The surface this binder covers is a stretch of beta sheet and its adjoining loops, where exposed hydrophobic side chains lie among charged ones. It belongs to a DUF3108 domain-containing protein from a Saprospiraceae bacterium, and the design that sits on it is a helical minibinder of 72 residues.

The target sequence: MKQTRFLFVLLLCIGSKLGAQQAYEIHFTAGAVQHHGLLISGQGSQWQLRVRYYDRQQGCQRLIEQKMSAEKTGLGTRLRGYAVWDVLKKHRAADYAADNLYLSYDQNGKVYSKNIDAQGTAVTVKMVALDNRQQQTKKREFGWP

The starting binder: QFLSREELASVIQKLLRRAEGDEEFRSALRKVARTLEEEGDLERAHEMLIQIVIRSPNPYIVDLIWDIVEEQ

Computed backbone of the complex, before any changes:
């Protein structure tokens, strides 16, 4: 698979002023547990995040969905999570601290990210920009409607 | 929408006032200020501020930087 070709196509799409959607595959470790997520921009200033991880206290895999309010600043985009939902158990996930992502962009467009959840846990987030085909594949992987 | 030179200078000075008692953070901020004011390198100063955020394990520092930037 030639990732360079897909990255080149994605860069061209991102440069469009036709309302291109942003999608990222994300990875971070919190409480010694790997979290794997799909972050997608939506209408207006609302983004959506799904994160999956193994919950050691419950002894099971979890899939958490949350809405994220976006605010652009001179350092990047701040995303504040809310409306946290347990996708697999089909109820609100009151025990999951909402994520807050800080997306910083350097002059070359490289994205750096930090997550500070609602309990104050700060971790560095690895982000991989996705093209449209990759986004559709990841949506299926995360059960995204 | 990168911070202008004037906005970044303002952010750094506001952060220094809020960083009392945290010498590591103050030292990092003074380096950004020197890069901006003495060397005139806005691009590098901006990147240095990003690195302070990324490398910090302290959520208070991360939130403070972003809150002050949002005020600009």

Every structure here is a model, and every effect on binding comes from computation rather than experiment.

At the start, the binder's fourth helix lies across the sheet, its third helix reaches the target's Leu75, Ser104 and Tyr112, and its N-terminal loop meets the target loops around Gly74 and Gln107. Each variant is built from the current lead, the best design so far, and compared with it.

The first variant changes Ile54 to Glu and Trp66 to Phe. With both in place, predicted binding falls sharply. In the lead, Ile54 rests on the target's Tyr112, while Trp66 spreads over Thr73, Leu75 through Arg78, Tyr102 and Leu103. The variant cannot be placed reliably on the target. A charge at a hydrophobic contact could be responsible, as could the smaller ring.

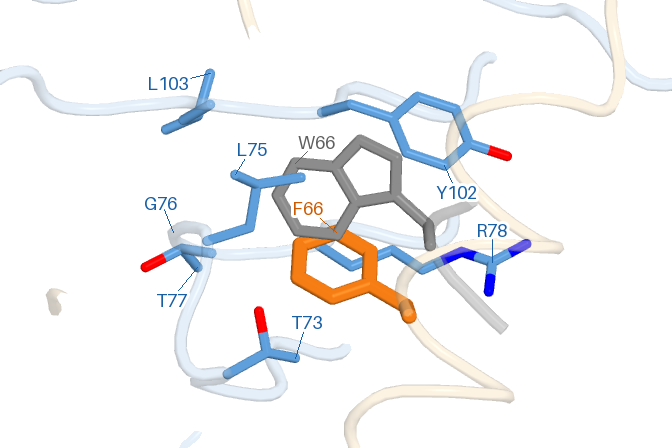
Trp66 to Phe, overlaid on the lead's pose near Leu75, Arg78 and Tyr102, with the old side chain gray, the new one orange and target residues blue. These views use one predicted model apiece and draw its polar contacts as dashes; the description keeps to bonds found in a majority of the models.

The predicted effect of Phe2 to Leu with Ser56 to Ile is strongly negative. Both sit in binder loops, where Phe2 leans on the target's Asp106 and Gln107 and the Ser56 backbone hydrogen bonds to Lys114. No trustworthy binding arrangement emerges, and the two mutations cannot be judged separately.

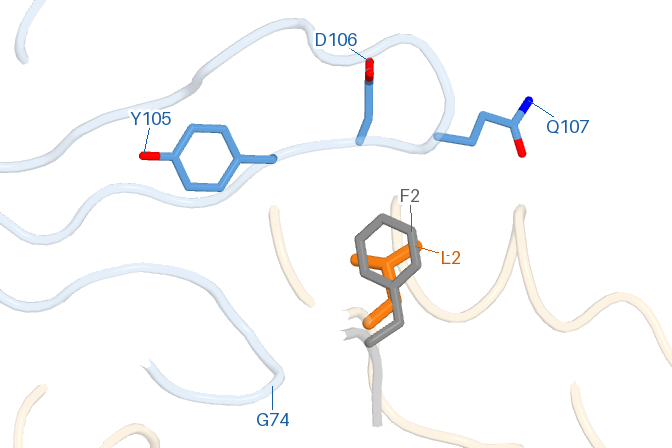
Phe2 to Leu beside the target's Gly74, Tyr105, Asp106 and Gln107.

Carrying Leu49 to Glu, Ile65 to Leu and Val69 to Asn, the modelled complex appears far less stable than the current lead. All three original residues gather around the target's Leu75, with Val69 pressed against it and the others grazing it. The new contacts are uncertain, but surrounding a leucine with polar groups plausibly spoils its hydrophobic cover.

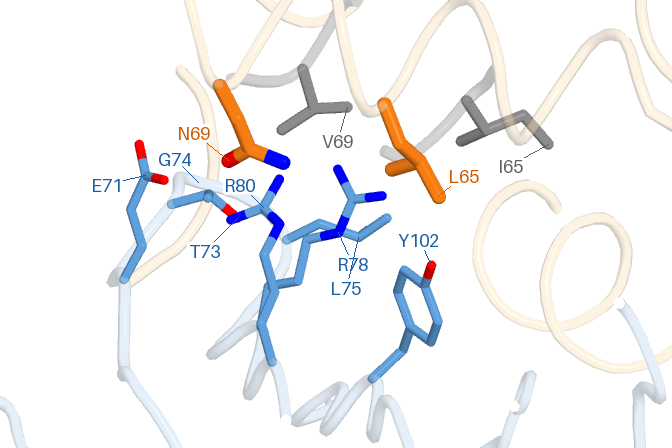
Val69 to Asn and Ile65 to Leu, overlaid on the lead's pose near the target's Thr73, Gly74 and Leu75.

As for His46 to Phe, Trp66 to Leu and Glu70 to Tyr, the binder is predicted to end up binding much worse. It finds no convincing position. Phenylalanine cannot reproduce the histidine's hydrogen bond to the target's Gly74 backbone, leucine covers less surface than tryptophan, and tyrosine lacks the charge for Glu70's salt bridges to Arg78 and Arg80.

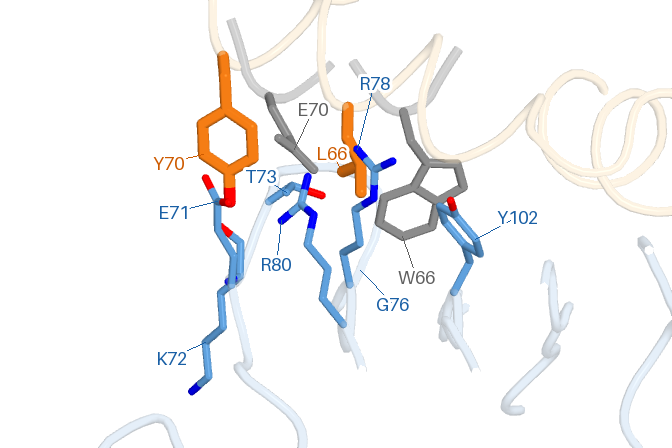
Trp66 to Leu and Glu70 to Tyr, overlaid on the lead's pose near the target's Glu71, Arg78, Arg80 and Tyr102.

Due to Phe2 to Gly alone, the computed interaction is badly undermined. Glycine leaves no side chain to meet the target's Asp106 and Gln107, and the placement of the whole binder becomes doubtful. A residue near the chain's end can evidently matter a great deal.

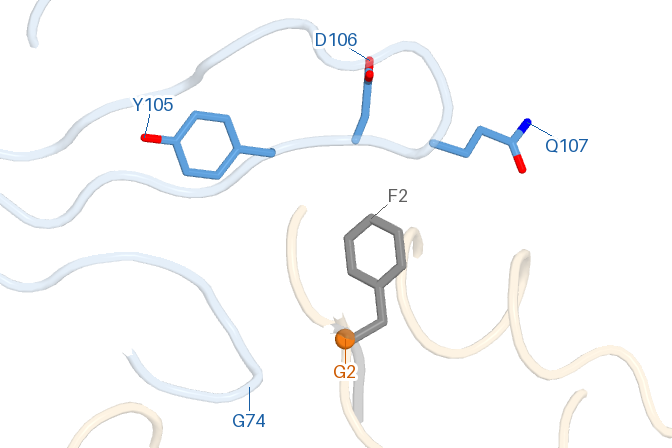
Phe2 to Gly, with the target's Gly74 and Tyr105 through Gln107.

Scoring Phe2 to Tyr suggests much poorer binding to the target. The ring survives and only a hydroxyl is added, yet the model again offers no dependable complex. Perhaps the site has no room for a polar tip, though the lead's contacts do not explain such sensitivity.

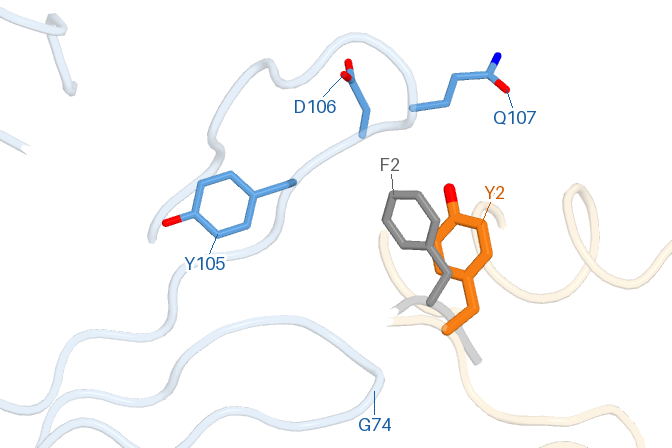
Phe2 to Tyr near the target's Tyr105, Asp106 and Gln107.

With Gln1 to Leu and Trp66 to Leu in place, expected binding drops steeply. The binding geometry is unresolved. Because Gln1 only brushes the target's Thr73 and Gly74, losing the broad tryptophan ring is the likelier cause, although the pair cannot prove it.

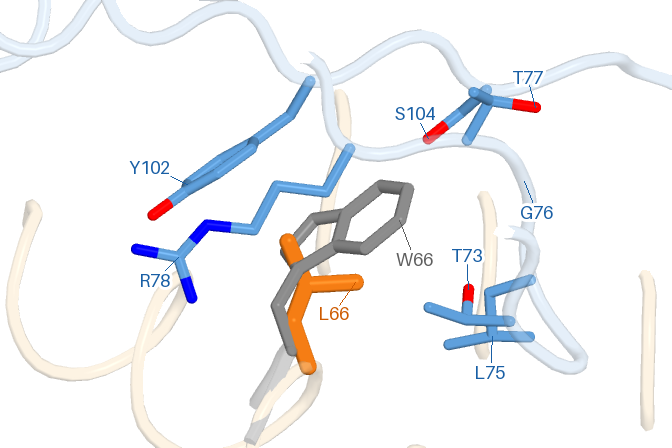
Trp66 to Leu among the target's Leu75, Arg78, Tyr102 and Ser104.

The computed effect of Glu43 to Leu with Asp67 to Asn is negative, so the starting design remains the lead. Leu43 hardly reaches the target's Gln107, which the glutamate lay against, and Asn67 trades a salt bridge with Arg78 for a presumably weaker hydrogen bond. Elsewhere, the binder's Leu3 loses its backbone hydrogen bond to Gly74.

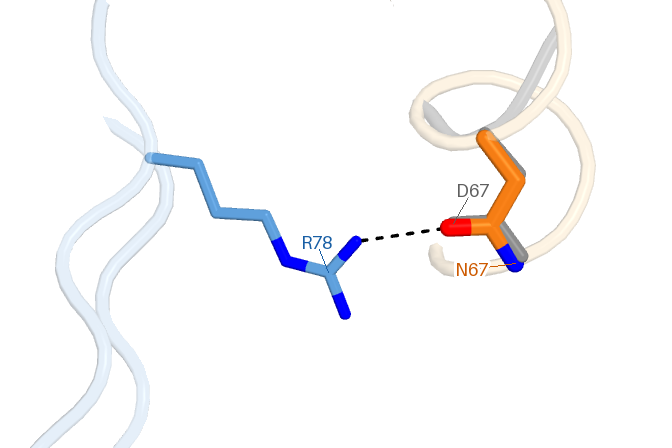
Asp67 to Asn beside the target's Arg78.

Carrying His46 to Arg, Glu47 to Gln and Asn58 to Ser, the modelled complex appears far more stable, and this variant becomes the current lead. Arg46 hydrogen bonds to the backbone of the target's Tyr105, where histidine reached Gly74. Gln47 settles against the target's Asp106, which glutamate only skimmed, plausibly because the repulsion between two acids is gone. Position 58 makes no lasting target contact in either form. The binder's Phe2 also leaves Asp106 and Gln107 and lies against Tyr105. No single mutation can claim the gain.

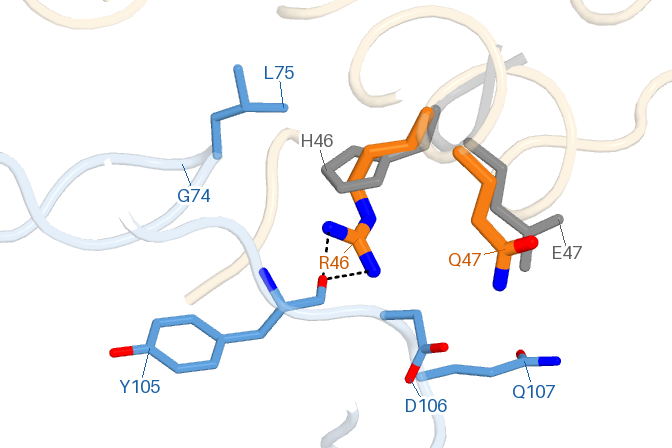
His46 to Arg and Glu47 to Gln near the target's Gly74, Tyr105 and Asp106.

As for Arg46 to Lys with Asp63 to Trp, predicted binding ends up much worse than the new lead's. Lysine keeps the charge but loses the hydrogen bond to the target's Tyr105, suggesting that arginine's reach or forked tip matters. Trp63 still hydrogen bonds to the target's Tyr102 but gives up the salt bridge with Arg78.

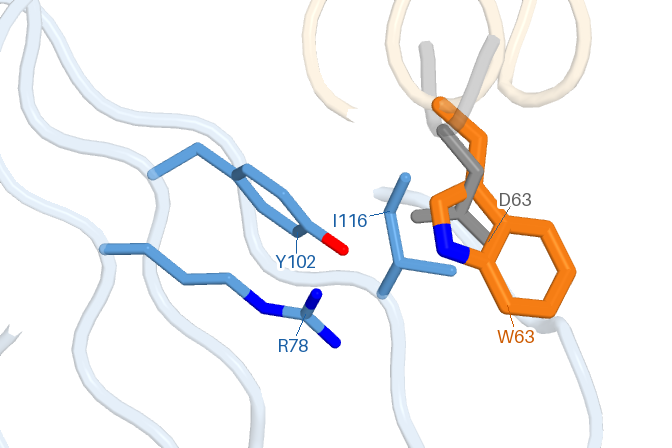
Asp63 to Trp with the target's Arg78, Tyr102 and Ile116.

Due to Gln47 to Ser and Ile50 to His, the modelled interaction is severely weakened. No clear docking results. Serine may be too short to reach the target's Asp106, and histidine brings a polar ring to where isoleucine fits against Leu75, Ser104 and Tyr112.

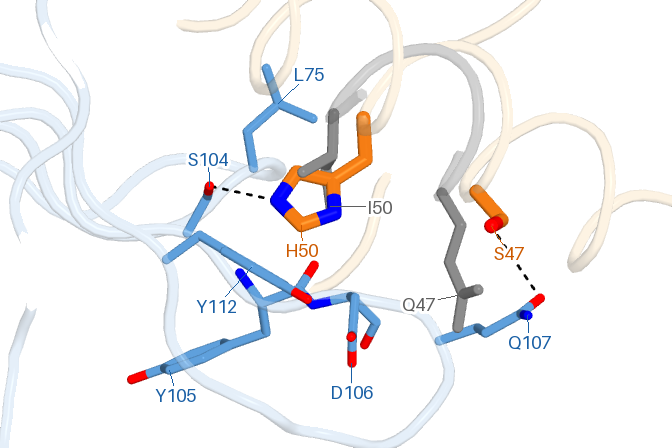
Ile50 to His and Gln47 to Ser near the target's Leu75, Ser104, Asp106 and Tyr112.

Scoring Phe2 to Val, Leu3 to Val and Val53 to Phe suggests far poorer binding in the model. The binder's position is uncertain. Short, branched valines may fit badly where its N-terminal loop meets the target's Tyr105 and Gly74, while a large ring could crowd position 53, previously in only faint contact with Lys114.

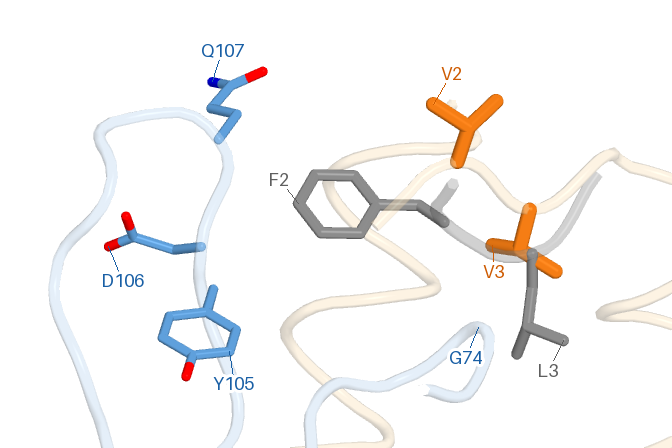
Leu3 to Val and Phe2 to Val, overlaid on the lead's pose near the target's Gly74 and Tyr105.

With Leu3 to Phe in place, predicted binding rises, and the mutation joins the lead. Phe3 keeps the backbone hydrogen bond and packing with the target's Gly74 and extends to Leu75, probably burying more hydrophobic surface. Farther away, the binder's Pro57 gains a backbone hydrogen bond with the target's Ala122.

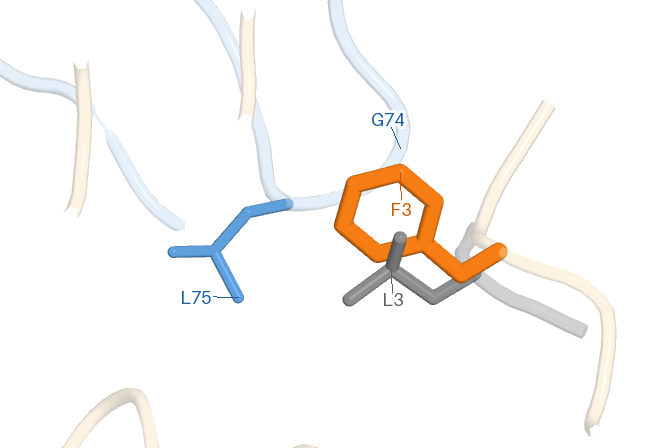
Leu3 to Phe beside the target's Gly74 and Leu75.

The effect of Pro59 to Gly with Asp63 to Glu on computed binding is positive, and both are carried forward. Proline rests on the target's Ile116 and Gly120, whereas glycine, which has the backbone NH that proline lacks, forms a main-chain hydrogen bond with Gly120. Glu63 now lies against Ile116, giving up aspartate's links to Arg78 and Tyr102. At the target's Gly74, Arg46 gains a hydrogen bond as Phe3 loses one. Which exchange drives the benefit is unclear.

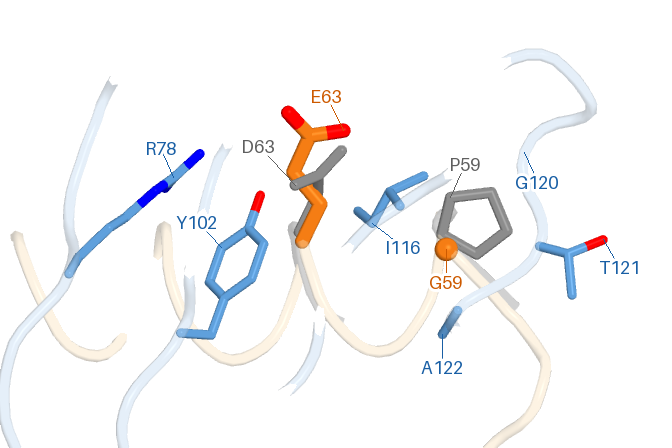
Pro59 to Gly and Asp63 to Glu near the target's Arg78, Tyr102, Ile116 and Gly120.

Carrying Pro57 to Arg, Trp66 to Asp and Glu70 to Asn, the predicted complex appears much less stable than the current lead. Its arrangement cannot be pinned down. A small acid seems a poor substitute for tryptophan's wide face, asparagine cannot form salt bridges with the target's Arg78 and Arg80, and replacing proline may loosen the loop that meets Ala122.

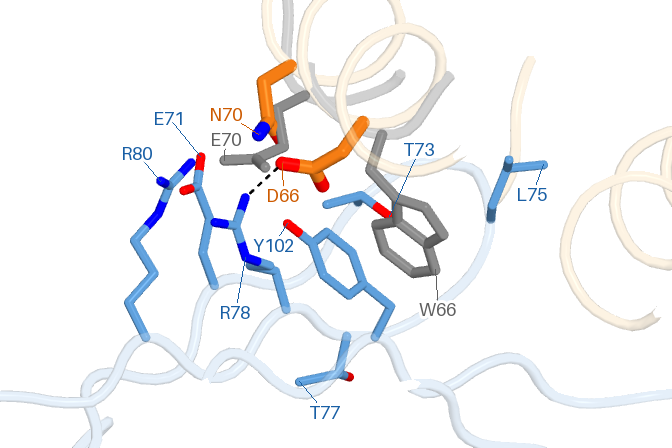
Trp66 to Asp and Glu70 to Asn near the target's Leu75, Arg78, Arg80 and Tyr102.

As for Ile50 to Leu, Asp67 to Gln and Glu70 to Gln, the binder is expected to bind far worse. Leu50 keeps contact with the target's Ser104 but swaps Leu75 for Asp106. Gln67 holds on to nothing on the target, and Gln70 hydrogen bonds to Glu71 and Arg78. The like-charge pairing with Glu71 is relieved, but that apparently cannot make up for the lost salt bridges and Leu75 packing.

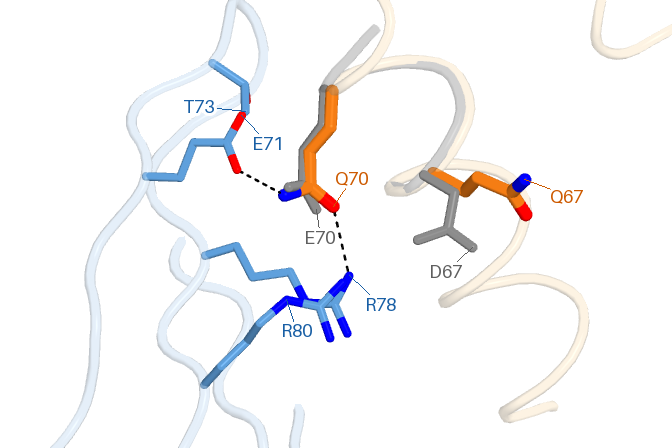
Glu70 to Gln and Asp67 to Gln with the target's Glu71, Thr73, Arg78 and Arg80.

The best design overall combines Leu3 to Phe, His46 to Arg, Glu47 to Gln, Asn58 to Ser, Pro59 to Gly and Asp63 to Glu. It is predicted to bind far better than the starting binder, through a confidently modelled interface.

Its sequence: QFFSREELASVIQKLLRRAEGDEEFRSALRKVARTLEEEGDLERARQMLIQIVIRSPSGYIVELIWDIVEEQ

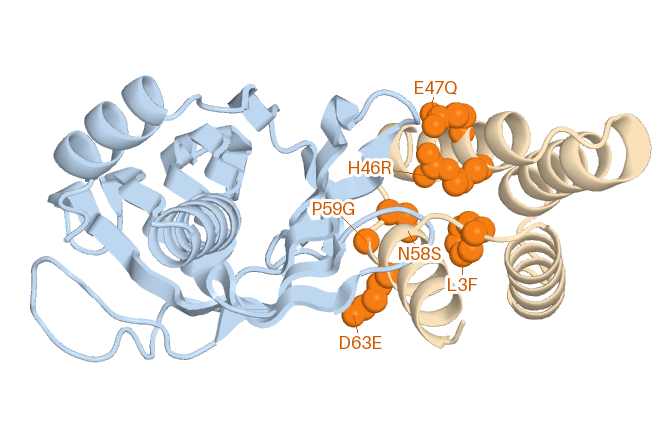
The whole final complex, with the target pale blue, the binder pale orange and side chains that differ from the start as orange spheres.

For this target, the predictions favor hydrophobic cover around Leu75, supplied by the binder's Phe3, Leu49, Ile50 and Val69, with Trp66 spanning the neighboring strands. Every replacement of that tryptophan fares badly, although each comes with other mutations. Single mutations support phenylalanine at two positions: it beats leucine at 3, and far outperforms glycine and even tyrosine at 2.

Around that center, the predictions favor acids at binder positions 67 and 70 facing the target's Arg78 and Arg80, arginine at 46 to reach the target backbone, and neutral glutamine at 47 beside Asp106. Glycine at 59 paired with glutamate at 63 suits the patch at the target's Ile116 and Gly120. These preferences are inferred from combined mutations. The changes to avoid are shrinking the aromatic side chains, placing polar groups against Leu75, and neutralizing the acids that face the target's arginines.